# Nanobody variants against a Cellulomonas PIN domain-containing protein

Target sequence: MTRFAIDAPVAVGLVRAEVVVPPEHSLVGPGVLRSDALALLREEVLRGERTRREGFADLDGIAMLRIRLLADRVTRRVAWQLADQVPWADVRRAEYLAVARLQGDVLVSADDALRAGASAVGIATADVADLRSALG

Starting nanobody, numbered sequentially along the chain: EVQLVESGGGLVQPGGSLRLSCTTSTSLSRFYSMGWYRQAPGKQRELVASILSSGVRVYADSMKGRFTISRDNARNTVFLEMNNLTTEDTAVYYCNAKERITDDDEDEYWGQGTQVTVSS

Folding the sequences together gives this model.
């Protein structure tokens, strides 16, 4: 069993590819992941990259994605501490690091800033392609 | 008691290749992560590569494309194939294994290390 910490673009990609997370693996993320996915999807529609119908279908897919979301007191405190250590002014991005530290075996993201922050605090990262191969 | 035994280190010229092996005293299925760290004189120990129980491979950015991690579950062995070696790769290489105890806790095991020296 591997616990994959993911960000919103990765979650959207899994939904679009209709990936079913096998029971021997798990996805984890911060509670803000759903808000970040909402913002990402709406921006794509506003730019004309997807229709409103497609955006709402993706949003429904995010709601149905099998993922454990962490938003408890410990996670928020760790996010504050990691933001100080990187350092970042933006604690929202550090919530992804906190979840990866607390409940993830590897962080999967294509976002350069998030990956650089993970490296700065010793959090292992992997490519999206590796996640897709492992899930199936 | 978990034991990790490294082999395959040695002296190699720049541009050369080496293959490191790490054999465990127990099944690899016990560990959620196995891999390799290295430590050069005067430097901190750093991750080189690891393989997760899912088969996902993690590489430090500087090793990507030159090093390949693999495993043989039947022989309880993890390998690191190192290609295009430079003097910057000179270090003691340590095998590492991590076992999940709870969602919040793990045990970590280390080998004694094997020296890799890249010298012309």
């Amino acid at each position: 069993m591997t616990r994959f910490a993911i960000d919103a673009p990765v979650a959207v990609g899994l939904v679009r590819a209709e990936v079913v997370v096998p029971p021997e693996h798990s996805l984890v993320g911060p509670g803000v992941l759903r808000s970040d996915a909402l913002a990402l999807l709406r921006e794509e529609v506003l730019r004309g990259e997807r229709t409103r119908r497609e955006g709402f279908a993706d949003l429904d897919g995010i709601a149905m994605l099998r993922i454990r979301l962490l938003a408890d007191r410990v996670t928020r405190r760790v996010a504050w501490q990691l933001a100080d250590q990187v350092p970042w002014a933006d604690v929202r991005r550090a919530e992804y690091l906190a979840v990866a530290r607390l409940q993830g075996d590897v962080l999967v993201s294509a976002d350069d800033a998030l990956r650089a922050g993970a490296s700065a605090v010793g959090i292992a990262t992997a490519d999206v392609a590796d996640l897709r191969s492992a899930l199936g | 008691e978990v034991q990790l035994v490294e082999s395959g280190g040695g002296l190699v010229q720049p541009g050369g290749s080496l293959r490191l092996s790490c054999t465990t005293s127990t099944s690899l299925s016990r560990f959620y992560s196995m891999g390799w760290y290295r430590q050069a004189p005067g430097k901190q120990r750093e991750l080189v590569a690891s393989i997760l129980s899912s088969g996902v491979r993690v590489y430090a950015d500087s090793m990507k494309g030159r090093f390949t991690i693999s495993r043989d579950n039947a022989r309880n062995t993890v390998f690191l194939e190192m290609n295009n070696l430079t003097t910057e790769d000179t270090a003691v290489y340590y095998c590492n294994a991590k076992e999940r105890i709870t969602d919040d806790d793990e045990d970590e095991y280390w080998g004694q290390g094997t020296q890799v020296t890249v010298s012309s």

All structures and binding outcomes described here were computed, and none has been measured.

## L52->I + D104->E

In the model, L52->I + D104->E appeared to leave the binder far worse at binding. Binder L52 in CDR2 had packed against target V106, and D104 in CDR3 had hydrogen-bonded to target Q103. Both swaps were conservative, but the variant could not be placed reliably, so any sensitivity to branching or chain length remained conjecture.

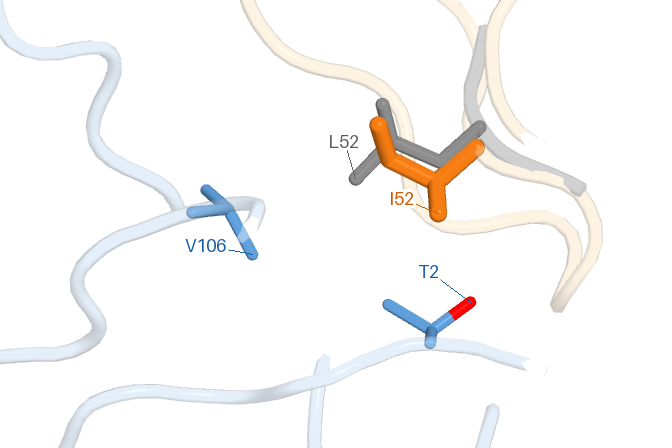
L52->I beside target T2 and V106, with the old side chain gray, the new one orange and target residues blue. Each close-up shows one of several predicted models, with close polar atoms joined by dashes; the text goes by what most predictions agree on, which may be fewer bonds.

## Y32->R + D103->S

Following Y32->R + D103->S, predicted binding was greatly reduced. Binder Y32 in CDR1 had rested against target D105, while the backbone of binder D103 hydrogen-bonded to target R3. Arginine might have paired with that aspartate, but no credible complex emerged.

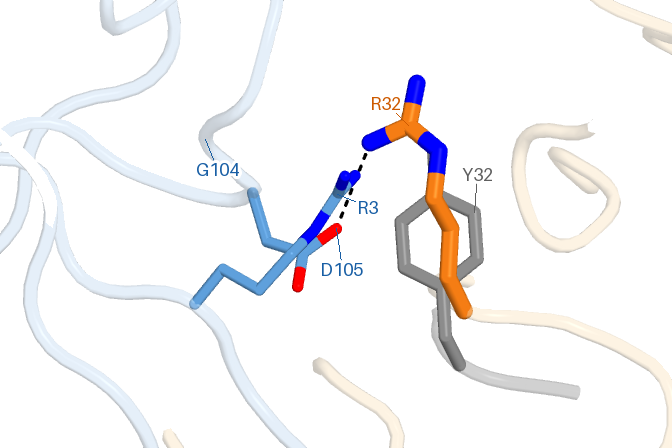
Y32->R near target R3, G104 and D105.

## Y32->W + R100->L

Binding was evaluated for Y32->W + R100->L, which hurt it severely in the prediction, leaving the pose uncertain. Binder R100 in CDR3 had packed against target R3, despite their like charges, and formed a salt bridge with target D105. Leucine could not supply that bridge, although the bulkier ring at binder position 32 may also have contributed.

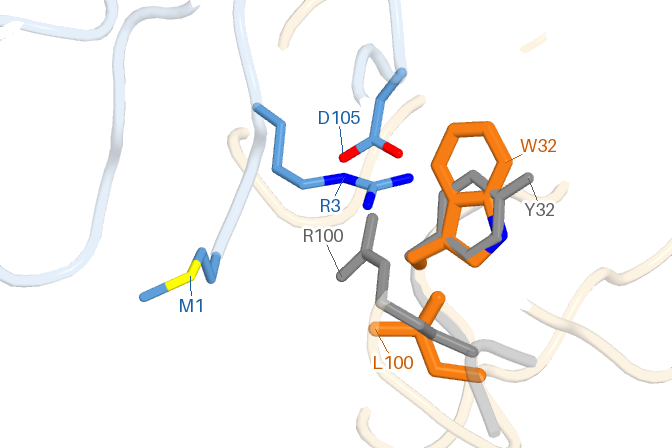
R100->L + Y32->W superimposed on the parent's pose, with target M1, R3 and D105.

## Y32->V + V58->L

Applied to this binder, Y32->V + V58->L was predicted to be beneficial, and the variant became the parent sequence. Binder V32 packed against target M1, whereas tyrosine had contacted D105; a compact hydrophobic group plausibly suited the methionine. In CDR2, L58 retained valine's contact with target A124.

Elsewhere, binder D103 gained a salt bridge to target R68, S54 reached target F4, and E106 approached the like-charged target D105. Binder V56 lost contact with target D130, and framework K64 left both its salt bridge with target D127 and its proximity to target R115. Neither swap could be credited alone.

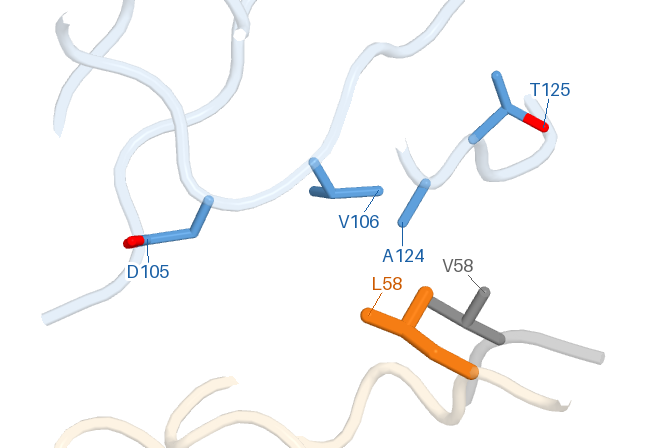
V58->L with target D105, V106, A124 and T125.

## S53->M + D103->L

Next to the parent sequence, the S53->M + D103->L variant was predicted to bind much worse, with no dependable pose. Binder S53 in CDR2 had hydrogen-bonded to target T2 and the backbone of target M1. The hydrophobic replacements could reproduce neither serine's hydroxyl bonding nor the salt bridge from binder D103 to target R68.

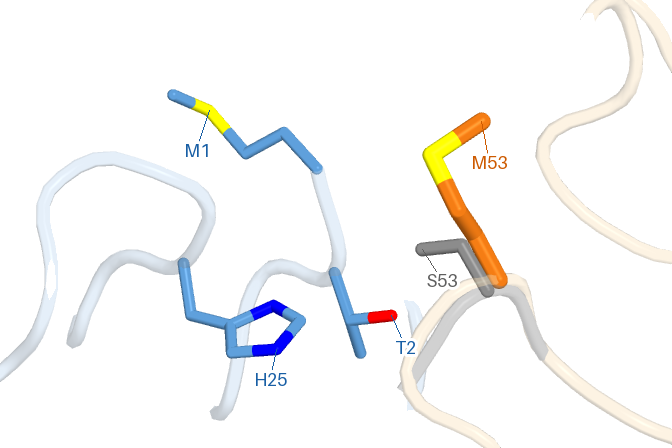
S53->M beside target M1, T2 and H25.

## L52->S + S54->M

L52->S + S54->M appeared to leave the modelled binder far weaker and without a settled position. Binder S54 had hydrogen-bonded to target T2 through both backbone and side chain, while packing against target T2 and F4. Methionine may have crowded this site, and serine at binder position 52 offered little hydrophobic surface to target V106.

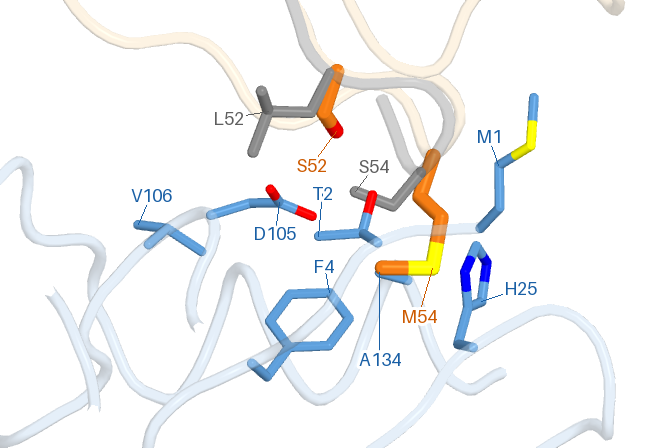
S54->M + L52->S overlaid on the parent's pose, with target residues including T2, F4 and V106.

## S54->L + R100->K

Following S54->L + R100->K, computed binding fell sharply and no reliable arrangement was found. Binder R100 had been hydrogen-bonding to the backbone of target M1 as well as pairing with target D105. Lysine kept the charge but lacked arginine's broad guanidinium group; alternatively, leucine may have been too large beside target T2.

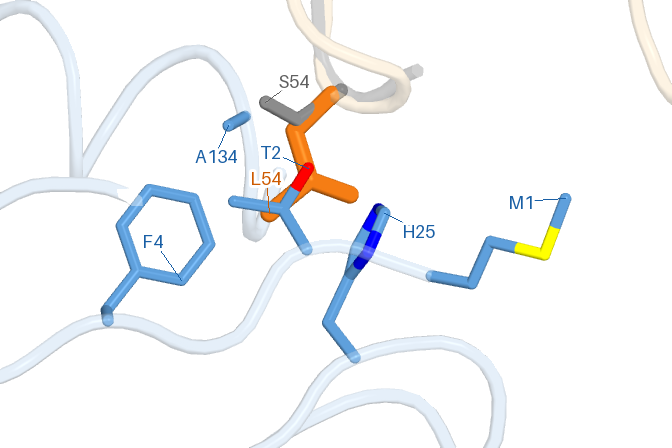
S54->L overlaid on the parent's pose, with target M1, T2, F4, H25 and A134.

## R30->Y + F31->Y

When evaluated, R30->Y + F31->Y hurt predicted binding badly and left the complex unresolved. Both original CDR1 residues had only grazed target M1, so their contacts did not explain the result.

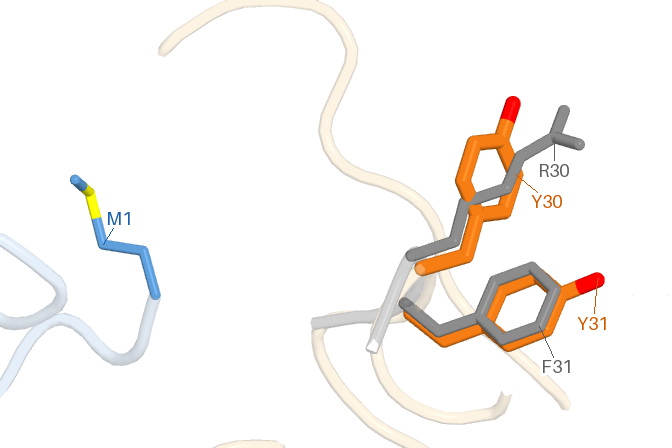
R30->Y + F31->Y near target M1.

## L52->N + D104->G

Applied to the parent sequence, L52->N + D104->G was predicted to be highly detrimental, yielding no trustworthy pose. Asparagine offered a polar amide where leucine had met the hydrophobic target V106. Glycine removed the side chain at the position bonded to target Q103 and may have loosened CDR3.

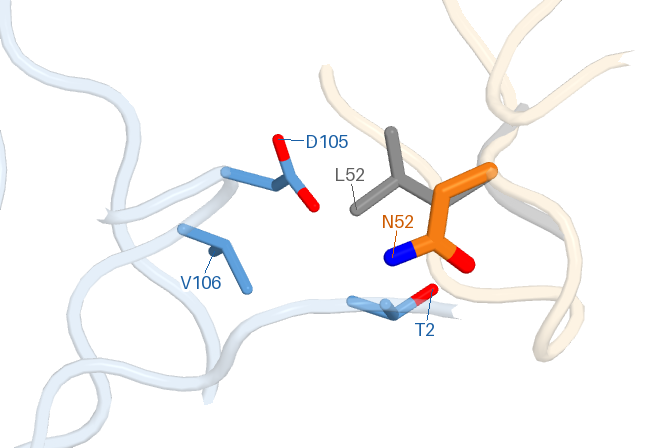
L52->N superimposed on the parent's pose, with target T2, D105 and V106.

## L52->Y + S53->H

Compared with the parent sequence, the L52->Y + S53->H variant bound far worse in the model and could not be positioned confidently. Adjacent rings replaced the leucine against target V106 and the serine bonded to target M1 and T2, possibly preventing CDR2 from approaching closely.

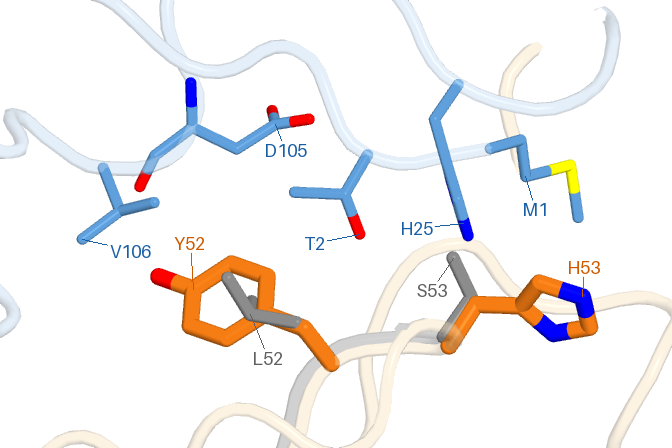
L52->Y + S53->H overlaid on the parent's pose, with target M1, T2, H25, D105 and V106.

## S53->N + S54->A

In the model, S53->N + S54->A appeared to make the binder better, and both swaps were carried forward. Binder N53 kept the packing and hydrogen bond with target M1 but lost the bond to T2. Binder A54 gave up serine's hydroxyl bond to target T2, preserved the backbone bond, and packed against target H25 as well as T2 and F4. Binder L52 also reached target D105. Snug packing thus seemed to matter more here than the lost hydrogen bonds.

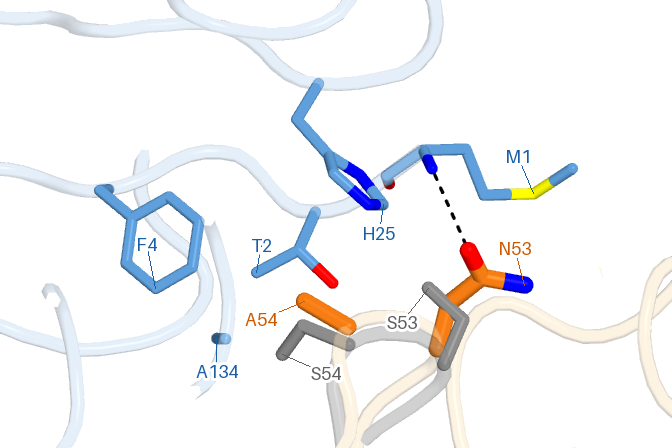
S54->A + S53->N with target M1, T2, F4, H25 and A134.

## L58->Y + R100->Q

After L58->Y + R100->Q, expected binding was much reduced, with no convincing pose. Glutamine could still donate hydrogen bonds but could not replace arginine's salt bridge to target D105. Tyrosine also added bulk where leucine had met target A124, so the cause remained ambiguous.

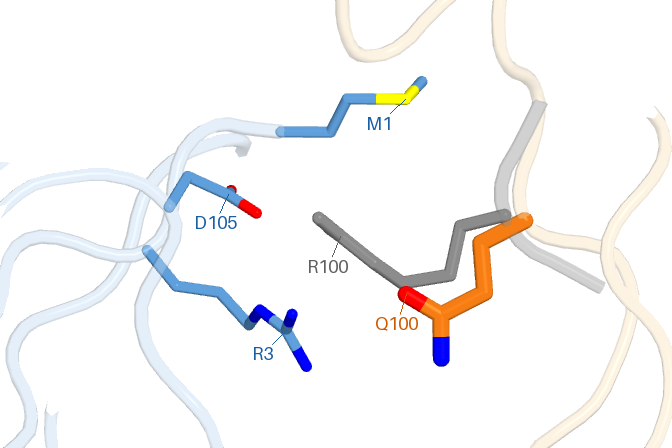
R100->Q superimposed on the parent's pose, with target M1, R3 and D105.

## N53->I + D103->Q

Evaluation of N53->I + D103->Q indicated a large loss of predicted binding. Binder I53 still packed against target M1 but no longer hydrogen-bonded to its backbone. The binder's new glutamine kept the backbone bond to target R3 and added a side-chain bond to it, while the salt bridge to target R68 disappeared. The new bond apparently did not offset these losses.

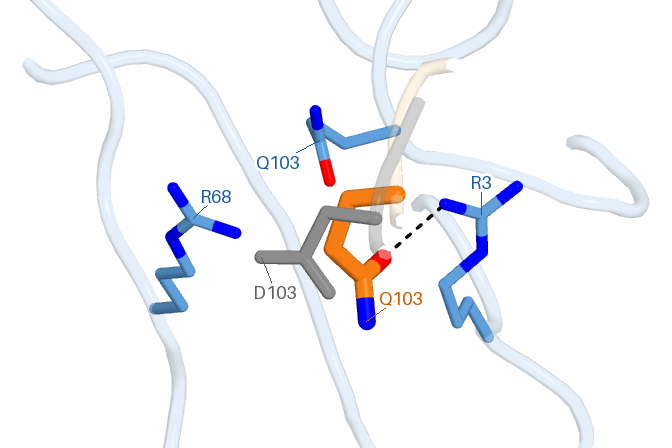
Binder D103->Q with target R3, R68 and Q103.

## D103->R + D107->I

Applied to this binder, D103->R + D107->I was predicted to be beneficial, giving a new parent sequence. Binder R103 retained the backbone bond to target R3 and packed against target R68 and Q103, although like-charge proximity to R68 replaced the salt bridge. That bridge was therefore dispensable, perhaps because the long side chain compensated through packing. Binder position 107 made no steady contact before or after, though an indirect contribution remained possible. Binder L58 lost contact with target A124.

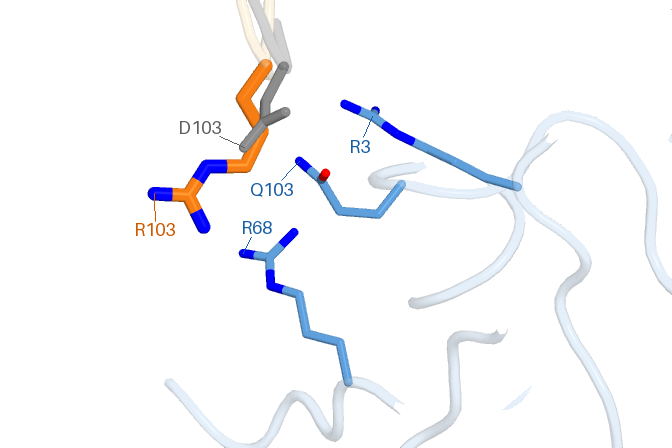
Binder D103->R with target R3, R68 and Q103.

## M34->I + T102->S

Next to the parent sequence, the M34->I + T102->S variant was predicted to bind about equally well and was not retained. Neither original residue had steadily contacted the target. Binder I34 in CDR1 stayed uninvolved, S102 in CDR3 only brushed target R3, and L58 regained target A124 without evident net benefit.

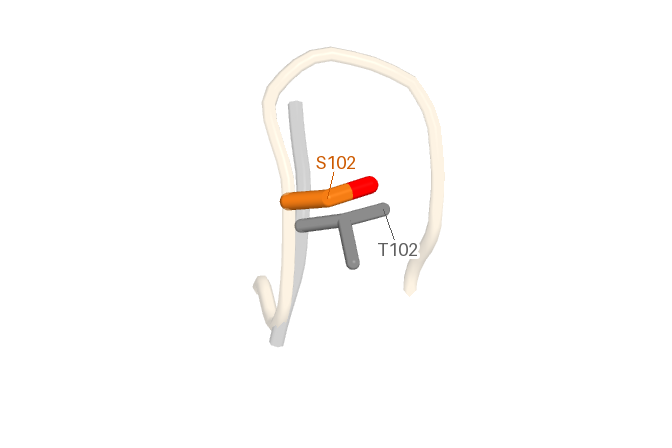
T102->S, with no target residue close enough to be drawn.

## R30->F + R100->H

In the model, R30->F + R100->H appeared to leave binding far poorer and the pose undetermined. Histidine, shorter than arginine and mostly uncharged, was unlikely to span target D105 and the M1 backbone. Binder R30 had scarcely contacted target M1, but an effect of its replacement could not be excluded.

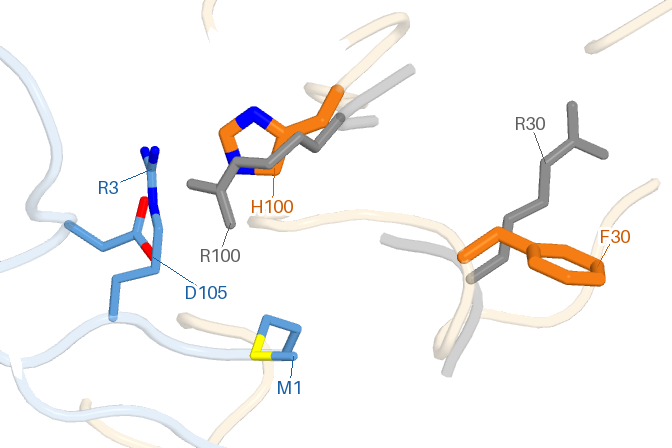
R100->H + R30->F with target M1, R3 and D105.

## The resulting design and the target's preferences

The best design carried Y32->V + S53->N + S54->A + V58->L + D103->R + D107->I. It had a confidently modelled interface and was predicted to bind far better than the starting nanobody.

Final sequence: EVQLVESGGGLVQPGGSLRLSCTTSTSLSRFVSMGWYRQAPGKQRELVASILNAGVRLYADSMKGRFTISRDNARNTVFLEMNNLTTEDTAVYYCNAKERITRDDEIEYWGQGTQVTVSS

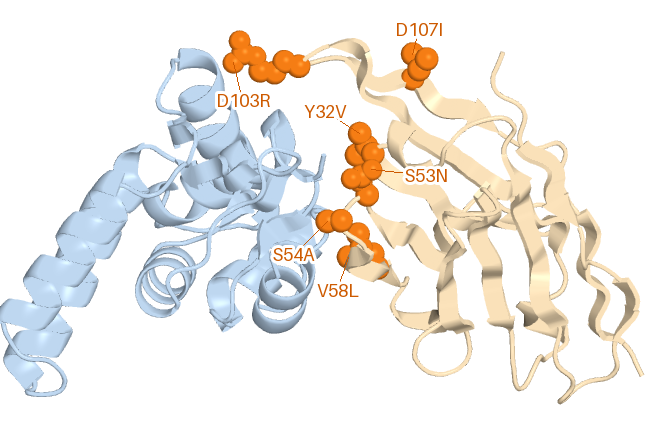
The whole final complex, with the target pale blue, the binder pale orange and side chains differing from the start as orange spheres.

The predictions favored a binder fitted closely around the target's first residues, M1 to F4, and the nearby Q103, D105 and V106. On the binder, this meant compact valine at 32 against target M1, a small polar residue at 53 bonding to the M1 backbone, and a very small residue at 54 whose backbone bonded to target T2. Hydrophobic support came from binder L52 against target V106 and V56 against target F4 and D130.

In CDR3, the predictions favored R100, linking target M1, R3 and D105, and D104, bonded to target Q103. Binder position 103 consistently presented its backbone to target R3 in the confident models, and arginine there added packing against target R68.

The changes to avoid, by these predictions, were replacement of binder L52, R100 or D104, large residues at 32 or 54, hydrophobic or ring-bearing residues at 53, serine, leucine or glutamine at 103, and the aromatic swaps tried at 30 and 31. Because every swap was tested in a pair, these preferences remained inferences about individual positions.